# A nanobody against a Phaeovulum glutaredoxin domain

A tyrosine set between two cysteines marks the binding site on this target, a glutaredoxin domain-containing protein from Phaeovulum sp. All structures were modeled, and every outcome is a computed prediction rather than a measurement.

Target: MATTKIDIYTRPGCGYCVAAKRLLVQHNLPFKEYDLSIPEHADALHQRAPQARTVPQIFVGALHIGGFDNLNQKLSGRQDKPQ

Starting nanobody: QVQLVESGGGLVQAGGSLRLSCTASGRTISNDDVAWFRQAPGKERDRVSAIWGRINVIWYHDSVKGRFTISRDNAKNTVYLQMNSLKPEDTAVYYCAATSGYGDEEPSEYDYWGQGTQVTVSS

The predicted pose of the binder on its target:
């Protein structure tokens, strides 16, 4: 119903970041990408998930989903969205 | 028992081409994260190109983009690095590395390594 905001934190040269964005596009889920080479984005990720050590990191609203495998697991169970 | 064997290195003049091959035995690497690293004398081992087999993603370092092409032949359990327009700065030992885990830019993330093949580009 309501549009959910998705944030993804990425780094250049990250294959699983490419895969995560591809998966979101395939499911028609708009997202905002935050490149961690920009210091403000790295600071923001640290505040939101101080224990995160890898990329990608995905958030749905305030909820920290995790990385690519976590996103893939969540989306593989969805039956309510047209592909 | 897992082995990666690189081949195709050698001496070439600037502007020339080489094709490196990495053939695996003891495991199938078609779904592995495979990367080519290179190490020049006095330098750290740096990732040059990668192919994430499970997710069909390819990556190139900016210094080689447009000149190098990574590919694979799953029937031969082999990954290639086609190197065109070679420069003296490309001189290094080239290593093939693979993992079934999550391989990224750090050498410590890869479980299997070849012994390396020397590439020397003369000006």
């Amino acid at each position: 119903m309501a549009t959910t905001k998705i944030d993804i934190y990425t780094r250049p040269g990250c294959g699983y970041c490419v895969a995560a964005k591809r998966l979101l596009v395939q499911h028609n889920l708009p997202f905002k990408e935050y490149d961690l080479s920009i210091p403000e984005h790295a600071d923001a990720l640290h505040q939101r998930a101080p224990q995160a050590r890898t990329v990608p990191q995905i958030f749905v609203g305030a909820l920290h989903i995790g990385g690519f495998d976590n996103l893939n697991q969540k989306l593989s169970g969805r039956q309510d969205k047209p592909q | 028992q897992v082995q990666l064997v690189e081949s195709g290195g050698g001496l070439v003049q600037a502007g020339g081409s080489l094709r490196l091959s990495c053939t695996a035995s003891g495991r199938t690497i078609s779904n592995d994260d495979v990367a080519w690293f290179r190490q020049a004398p006095g330098k750290e081992r740096d990732r040059v190109s990668a192919i994430w087999g499970r997710i069909n993603v390819i990556w190139y370092h900016d210094s080689v983009k447009g000149r190098f092409t990574i590919s694979r032949d799953n029937a031969k359990n082999t990954v290639y690095l086609q190197m065109n327009s070679l420069k003296p700065e490309d001189t290094a030992v080239y290593y093939c590395a693979a993992t079934s885990g999550y391989g990224d830019e750090e050498p410590s993330e890869y479980d299997y390594w070849g012994q390396g093949t020397q590439v020397t580009v003369s000006s």

Numbering runs sequentially along each chain, and all mutations were in the binder. Initially, the target's helical Tyr16 was surrounded by binder Asp33 (CDR1), Trp52 and Ile55 (CDR2), and Tyr102 (CDR3). Target Asp69 formed a salt bridge with binder Arg54. Each variant was compared with the parent sequence, the best design at that point.

## Variant 1

The predicted effect of p.Ile55Val and p.Glu105Thr on binding was strongly favorable. Ile55 had packed against target Gly15, Tyr16, Ala19 and Phe68. Valine gave up Gly15, kept the rest, and hydrogen-bonded through its backbone to target Arg22, perhaps because a shorter side chain let CDR2 settle closer. Position 105 in CDR3 made no lasting contact either way. Both mutations were carried forward.

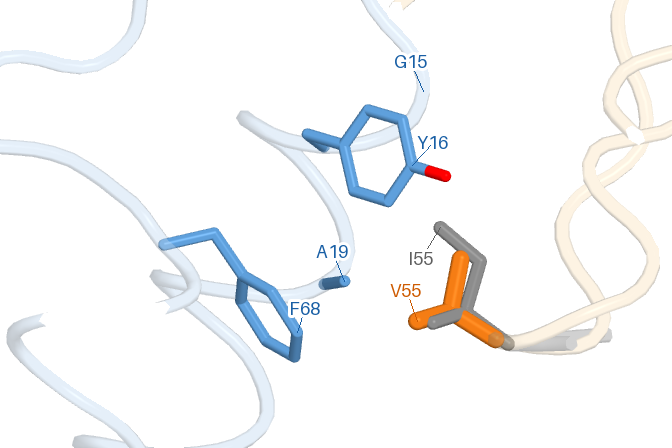
p.Ile55Val beside target Gly15, Tyr16, Ala19 and Phe68, with the old side chain gray, the new orange and the target blue. These views use one predicted model apiece and draw its polar contacts as dashes; the text goes by what most predictions agree on, which may be fewer bonds.

## Variant 2

After p.Asp33Asn, p.Val57Leu, p.Gly101Arg and p.Tyr102Gly, predicted affinity was far lower, and no reliable complex emerged. In the parent, Val57 (CDR2) had rested on target Gly15 and Val18, while Tyr102 had hydrogen-bonded to Asp69. Removing that ring may have hurt, but no mutation was isolated.

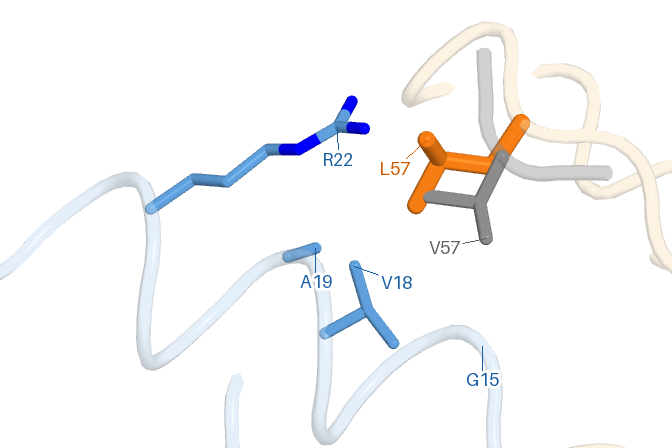
p.Val57Leu with target Gly15, Val18, Ala19 and Arg22.

## Variant 3

In the model, p.Asp33Ile, p.Asn56Glu, p.Tyr102Pro and p.Asp104Gly rendered the binder much less sticky, leaving its placement uncertain. Asn56 and Asp104 had only grazed the target. Asp33 and Tyr102 had hydrogen-bonded to target Tyr16 and Asp69 respectively, which neither replacement side chain could do.

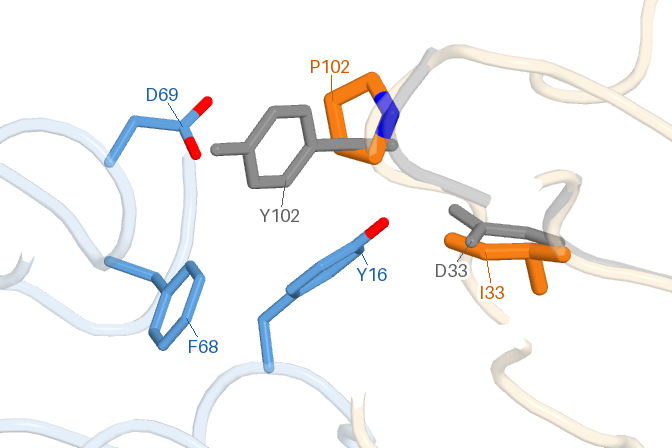
p.Tyr102Pro and p.Asp33Ile overlaid on the parent's pose, near target Tyr16, Phe68 and Asp69.

## Variant 4

Together, p.Asp33Asn and p.Val55Glu likely made a far looser binder than the parent, with no dependable binding geometry. A charge would plausibly be unwelcome where Val55 had met target Tyr16, Ala19 and Phe68, although the change at 33 may also have contributed.

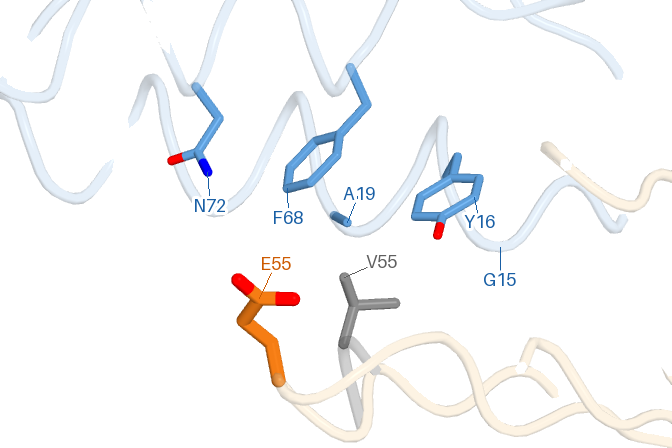
p.Val55Glu with target Gly15, Tyr16, Ala19, Phe68 and Asn72.

## Variant 5

Combining p.Asp33Ile and p.Tyr102Trp had essentially no predicted effect on binding. Ile33 still leaned on target Tyr16, without the hydrogen bond. Trp102 kept Tyr16 but exchanged Asp69 for Thr54, and binder Val57 reached Ala19. New packing may have offset the lost hydrogen bonds. The parent was retained.

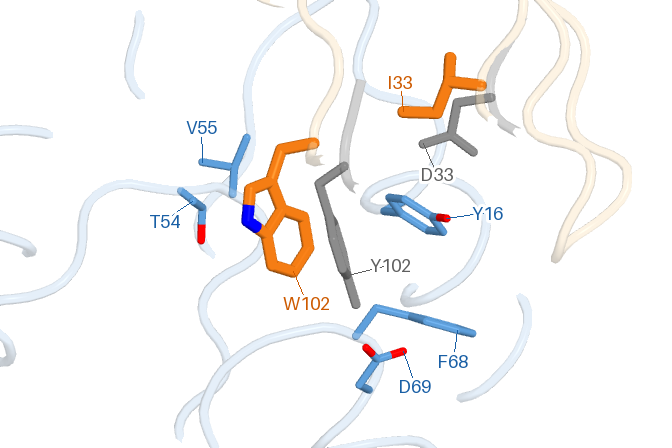
p.Tyr102Trp and p.Asp33Ile with target Tyr16, Thr54, Val55, Phe68 and Asp69.

## Variant 6

With p.Asp33Ser, p.Arg54Lys, p.Trp59Lys and p.Asp104Tyr, expected affinity fell sharply, and the binder could not be placed reliably. These mutations altered the parent's partners for target Tyr16, Asp69 and Gly13 at once, and added bulk near Cys14, so the cause remained unresolved.

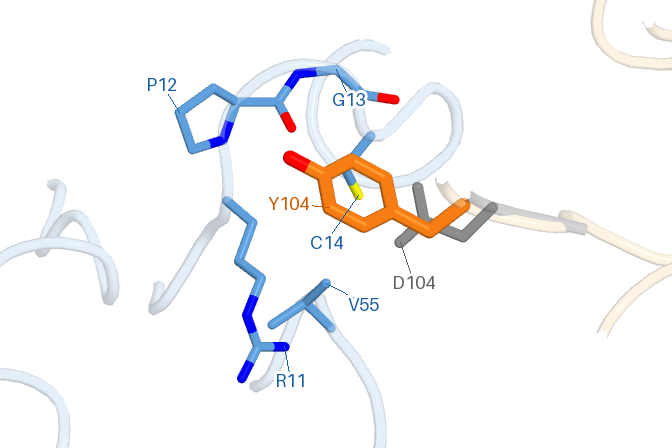
p.Asp104Tyr overlaid on the parent's pose, near target Arg11, Pro12, Gly13, Cys14 and Val55.

## Variant 7

As modeled, p.Arg54Lys, p.Val57Leu, p.Gly101Gln and p.Tyr102Phe left the binder far less sticky, without a trustworthy pose. Both partners of target Asp69 had changed: phenylalanine lacks tyrosine's hydroxyl, and lysine keeps arginine's charge but offers fewer hydrogen-bonding options. Weaker pairing there was one possible cause.

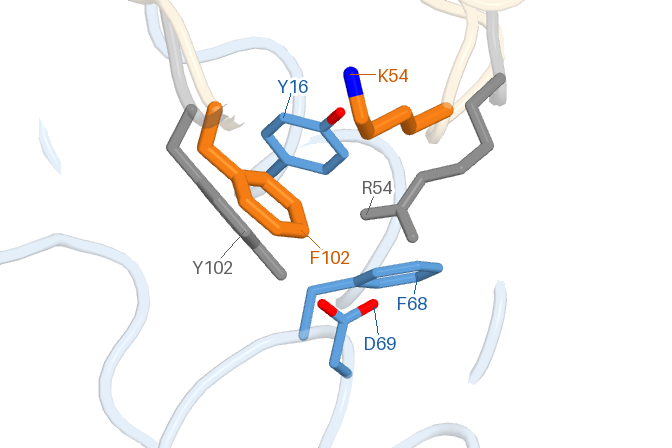
p.Tyr102Phe and p.Arg54Lys overlaid on the parent's pose, near target Tyr16, Phe68 and Asp69.

## Variant 8

The CDR3 mutations p.Gly101Tyr, p.Tyr102Gln, p.Thr105Ile and p.Glu109Asp were predicted to make a tighter binder. Gly101 had merely brushed target Tyr16, whereas Tyr101 packed against Tyr16 and Asp69 and hydrogen-bonded to the Asp69 backbone. Gln102 left those residues for target Thr54, and positions 105 and 109 stayed clear of the interface. The ring may have fitted better one position earlier. All four mutations entered the parent sequence.

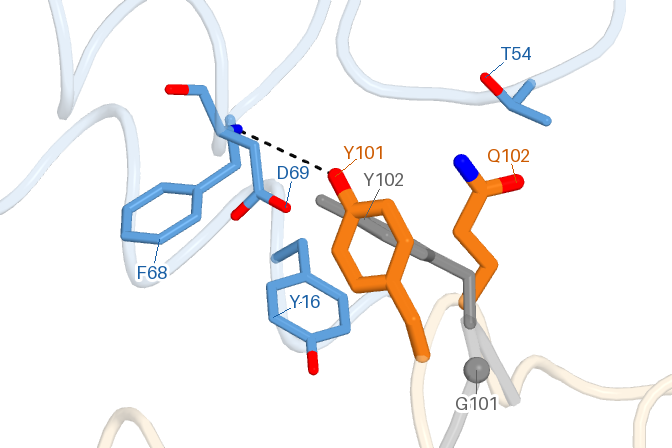
p.Tyr102Gln and p.Gly101Tyr with target Tyr16, Thr54, Phe68 and Asp69.

## Variant 9

For p.Tyr101Leu and p.Asp104His, the computed effect on binding was unfavorable. Leu101 kept none of tyrosine's contacts, suggesting that hydrophobicity alone was insufficient. The binder shifted, His104 only skimmed target Thr54, and Gln102 moved from Thr54 to Tyr16.

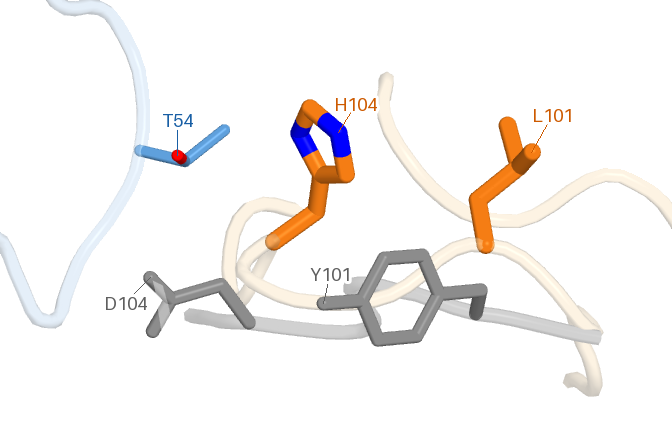
p.Asp104His and p.Tyr101Leu with target Thr54, the parent overlaid on the new pose.

## Variant 10

After p.Asp33Glu, p.Trp59Leu, p.Tyr101Ser and p.Asp104Glu, modeled affinity was lower and the binder sat differently. Glu33 lost target Tyr16 and Ser101 scarcely reached it. Leu59 still covered Gly13, and Glu104 grazed Thr54. Gln102 left Thr54 to pack on Tyr16 and hydrogen-bond to Asp69, apparently without making up the losses.

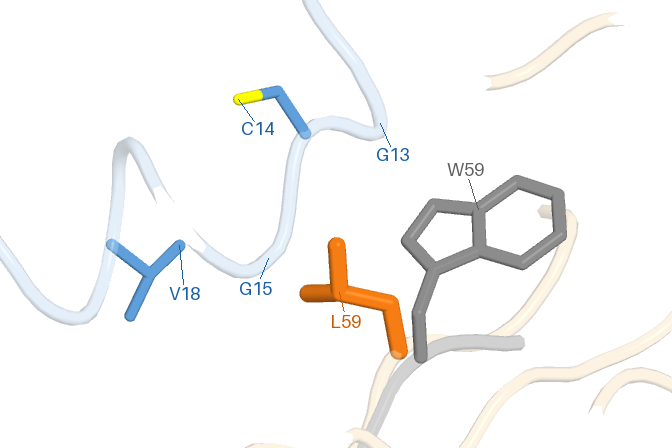
p.Trp59Leu with target Gly13, Cys14, Gly15 and Val18.

## Variant 11

In the prediction, p.Asp33Arg, p.Val55Leu, p.Ser100Lys and p.Tyr101Trp made the binder much less sticky, with no convincing complex. All four positions had bordered target Tyr16 and all grew larger, so crowding was plausible, as was a cost from the added positive charge.

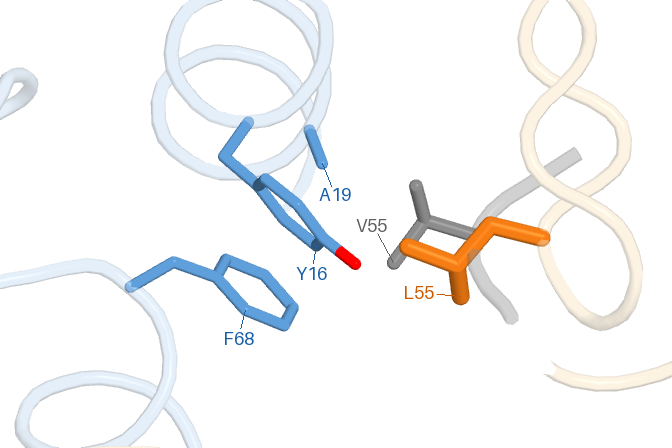
p.Val55Leu overlaid on the parent's pose, near target Tyr16, Ala19 and Phe68.

## Variant 12

Relative to the parent, p.Gln102Ile and p.Asp104Val likely gave a looser binder. Ile102 packed on target Asp69 instead of Thr54, while Tyr101 lost its Asp69 packing. Val104 stayed peripheral, and binder Trp52 gained Gly13. A nonpolar side chain may have been a poor neighbor for the acidic Asp69.

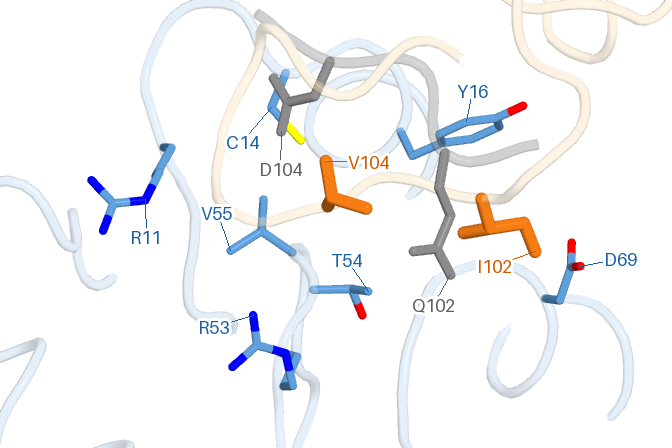
p.Gln102Ile and p.Asp104Val with target Arg11, Cys14, Tyr16, Arg53, Thr54, Val55 and Asp69.

## Variant 13

The pair p.Val57Ile and p.Tyr101Lys was predicted to be unfavorable for binding. Ile57 extended its packing to target Ala19 and Arg22, but binder Val55 lost its hydrogen bond to Arg22. Lys101 found no steady partner, despite a charge complementary to Asp69. Fresh packing elsewhere, on target Tyr16 and Arg11, seemingly did not compensate.

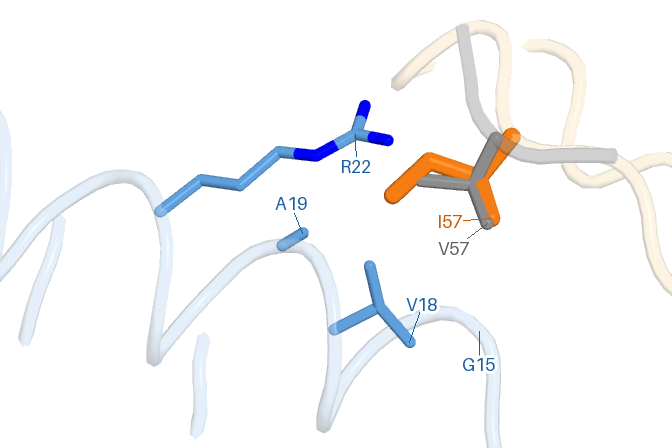
p.Val57Ile with target Gly15, Val18, Ala19 and Arg22.

## Variant 14

After p.Asp32Tyr and p.Tyr101Gly, computed affinity was lower. Gly101 hardly touched target Tyr16, and Gln102 lost Thr54, though Ile105 reached Arg11. Position 32 in CDR1 made no lasting contact before or after, making the missing ring at 101 the likelier cause.

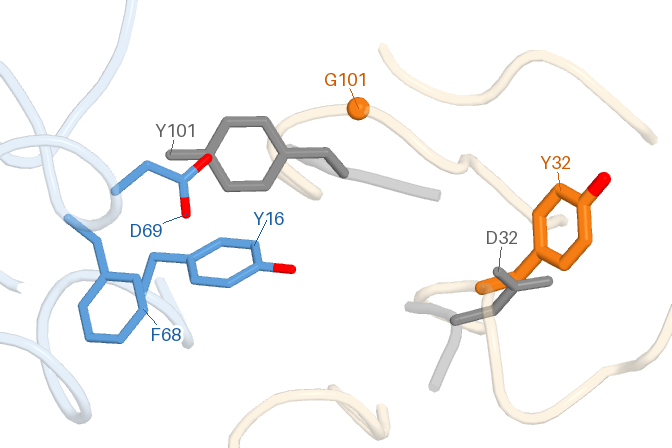
p.Tyr101Gly and p.Asp32Tyr with target Tyr16, Phe68 and Asp69.

## Variant 15

In the model, p.Tyr101Ala and p.Gln102Met rendered the binder less sticky. Ala101 lost target Asp69 and only brushed Tyr16. Met102 moved from Thr54 onto Tyr16, but its side chain could not replace tyrosine's hydrogen bond, which may explain part of the decline.

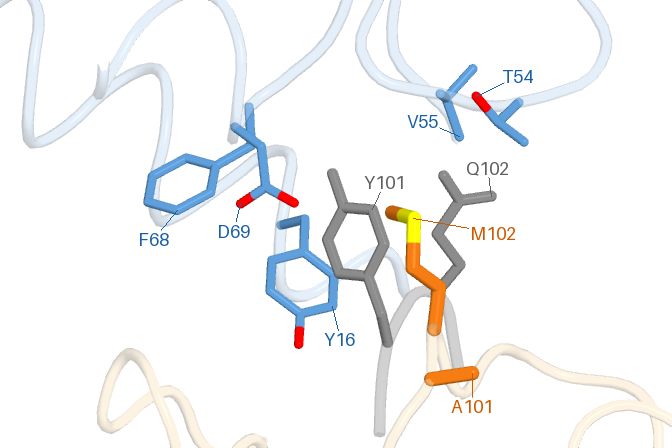
p.Tyr101Ala and p.Gln102Met with target Tyr16, Thr54, Val55, Phe68 and Asp69.

## Variant 16

Together, p.Tyr101Gly and p.Asp104Leu likely made a much looser binder. Gly101 had no steady contact. Leu104 packed on target Cys14 and Val55, which aspartate had only grazed, and Gln102 gained Tyr16 and a hydrogen bond to the target's Val55 backbone. The contacts did not explain why the drop exceeded that of variant 14.

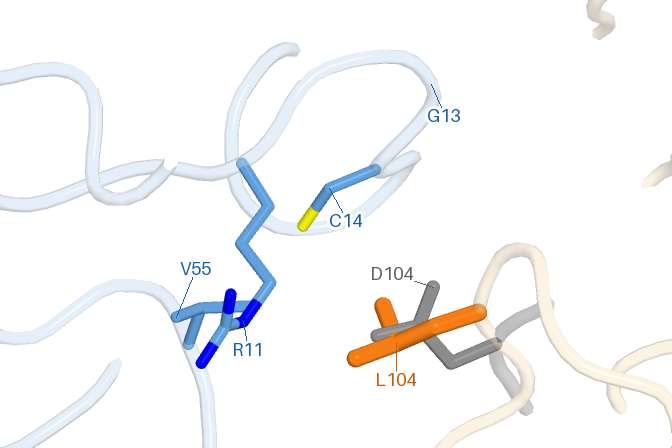
p.Asp104Leu with target Arg11, Gly13, Cys14 and Val55.

## The resulting design

Variant 8 was the best overall, with a confidently modeled interface and far better predicted binding than the start. Its net mutations were p.Ile55Val, p.Gly101Tyr, p.Tyr102Gln, p.Glu105Ile and p.Glu109Asp.

Final sequence: QVQLVESGGGLVQAGGSLRLSCTASGRTISNDDVAWFRQAPGKERDRVSAIWGRVNVIWYHDSVKGRFTISRDNAKNTVYLQMNSLKPEDTAVYYCAATSYQGDIEPSDYDYWGQGTQVTVSS

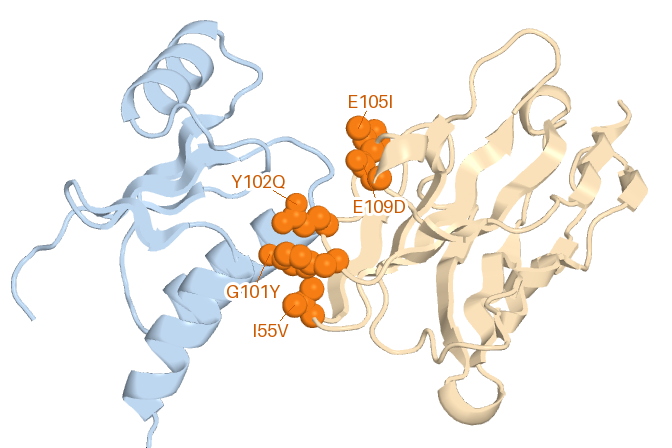
The whole final complex, target pale blue and binder pale orange, with side chains differing from the start as orange spheres.

## What the predictions favored

The predictions favored enclosing target Tyr16 while also engaging Asp69. Binder Tyr101 did both, and every variant replacing it fared worse, though always alongside other mutations. Arg54 supplied the salt bridge to Asp69, and polar Gln102 rested on target Thr54. Asp33 hydrogen-bonded to Tyr16, although isoleucine there was tolerated in one pairing.

Along the target helix, compact nonpolar valines were preferred at binder positions 55 and 57. Trp52 covered target Cys14 through Tyr16, while Trp59 and framework Arg47 met Gly13. Neither tryptophan nor Arg47 was tested alone.

The changes to avoid appeared to be losing tyrosine at 101, adding charge or bulk at 55, and crowding Tyr16. Extra contacts from positions 57 or 104 did not rescue predicted binding once Tyr101 was gone.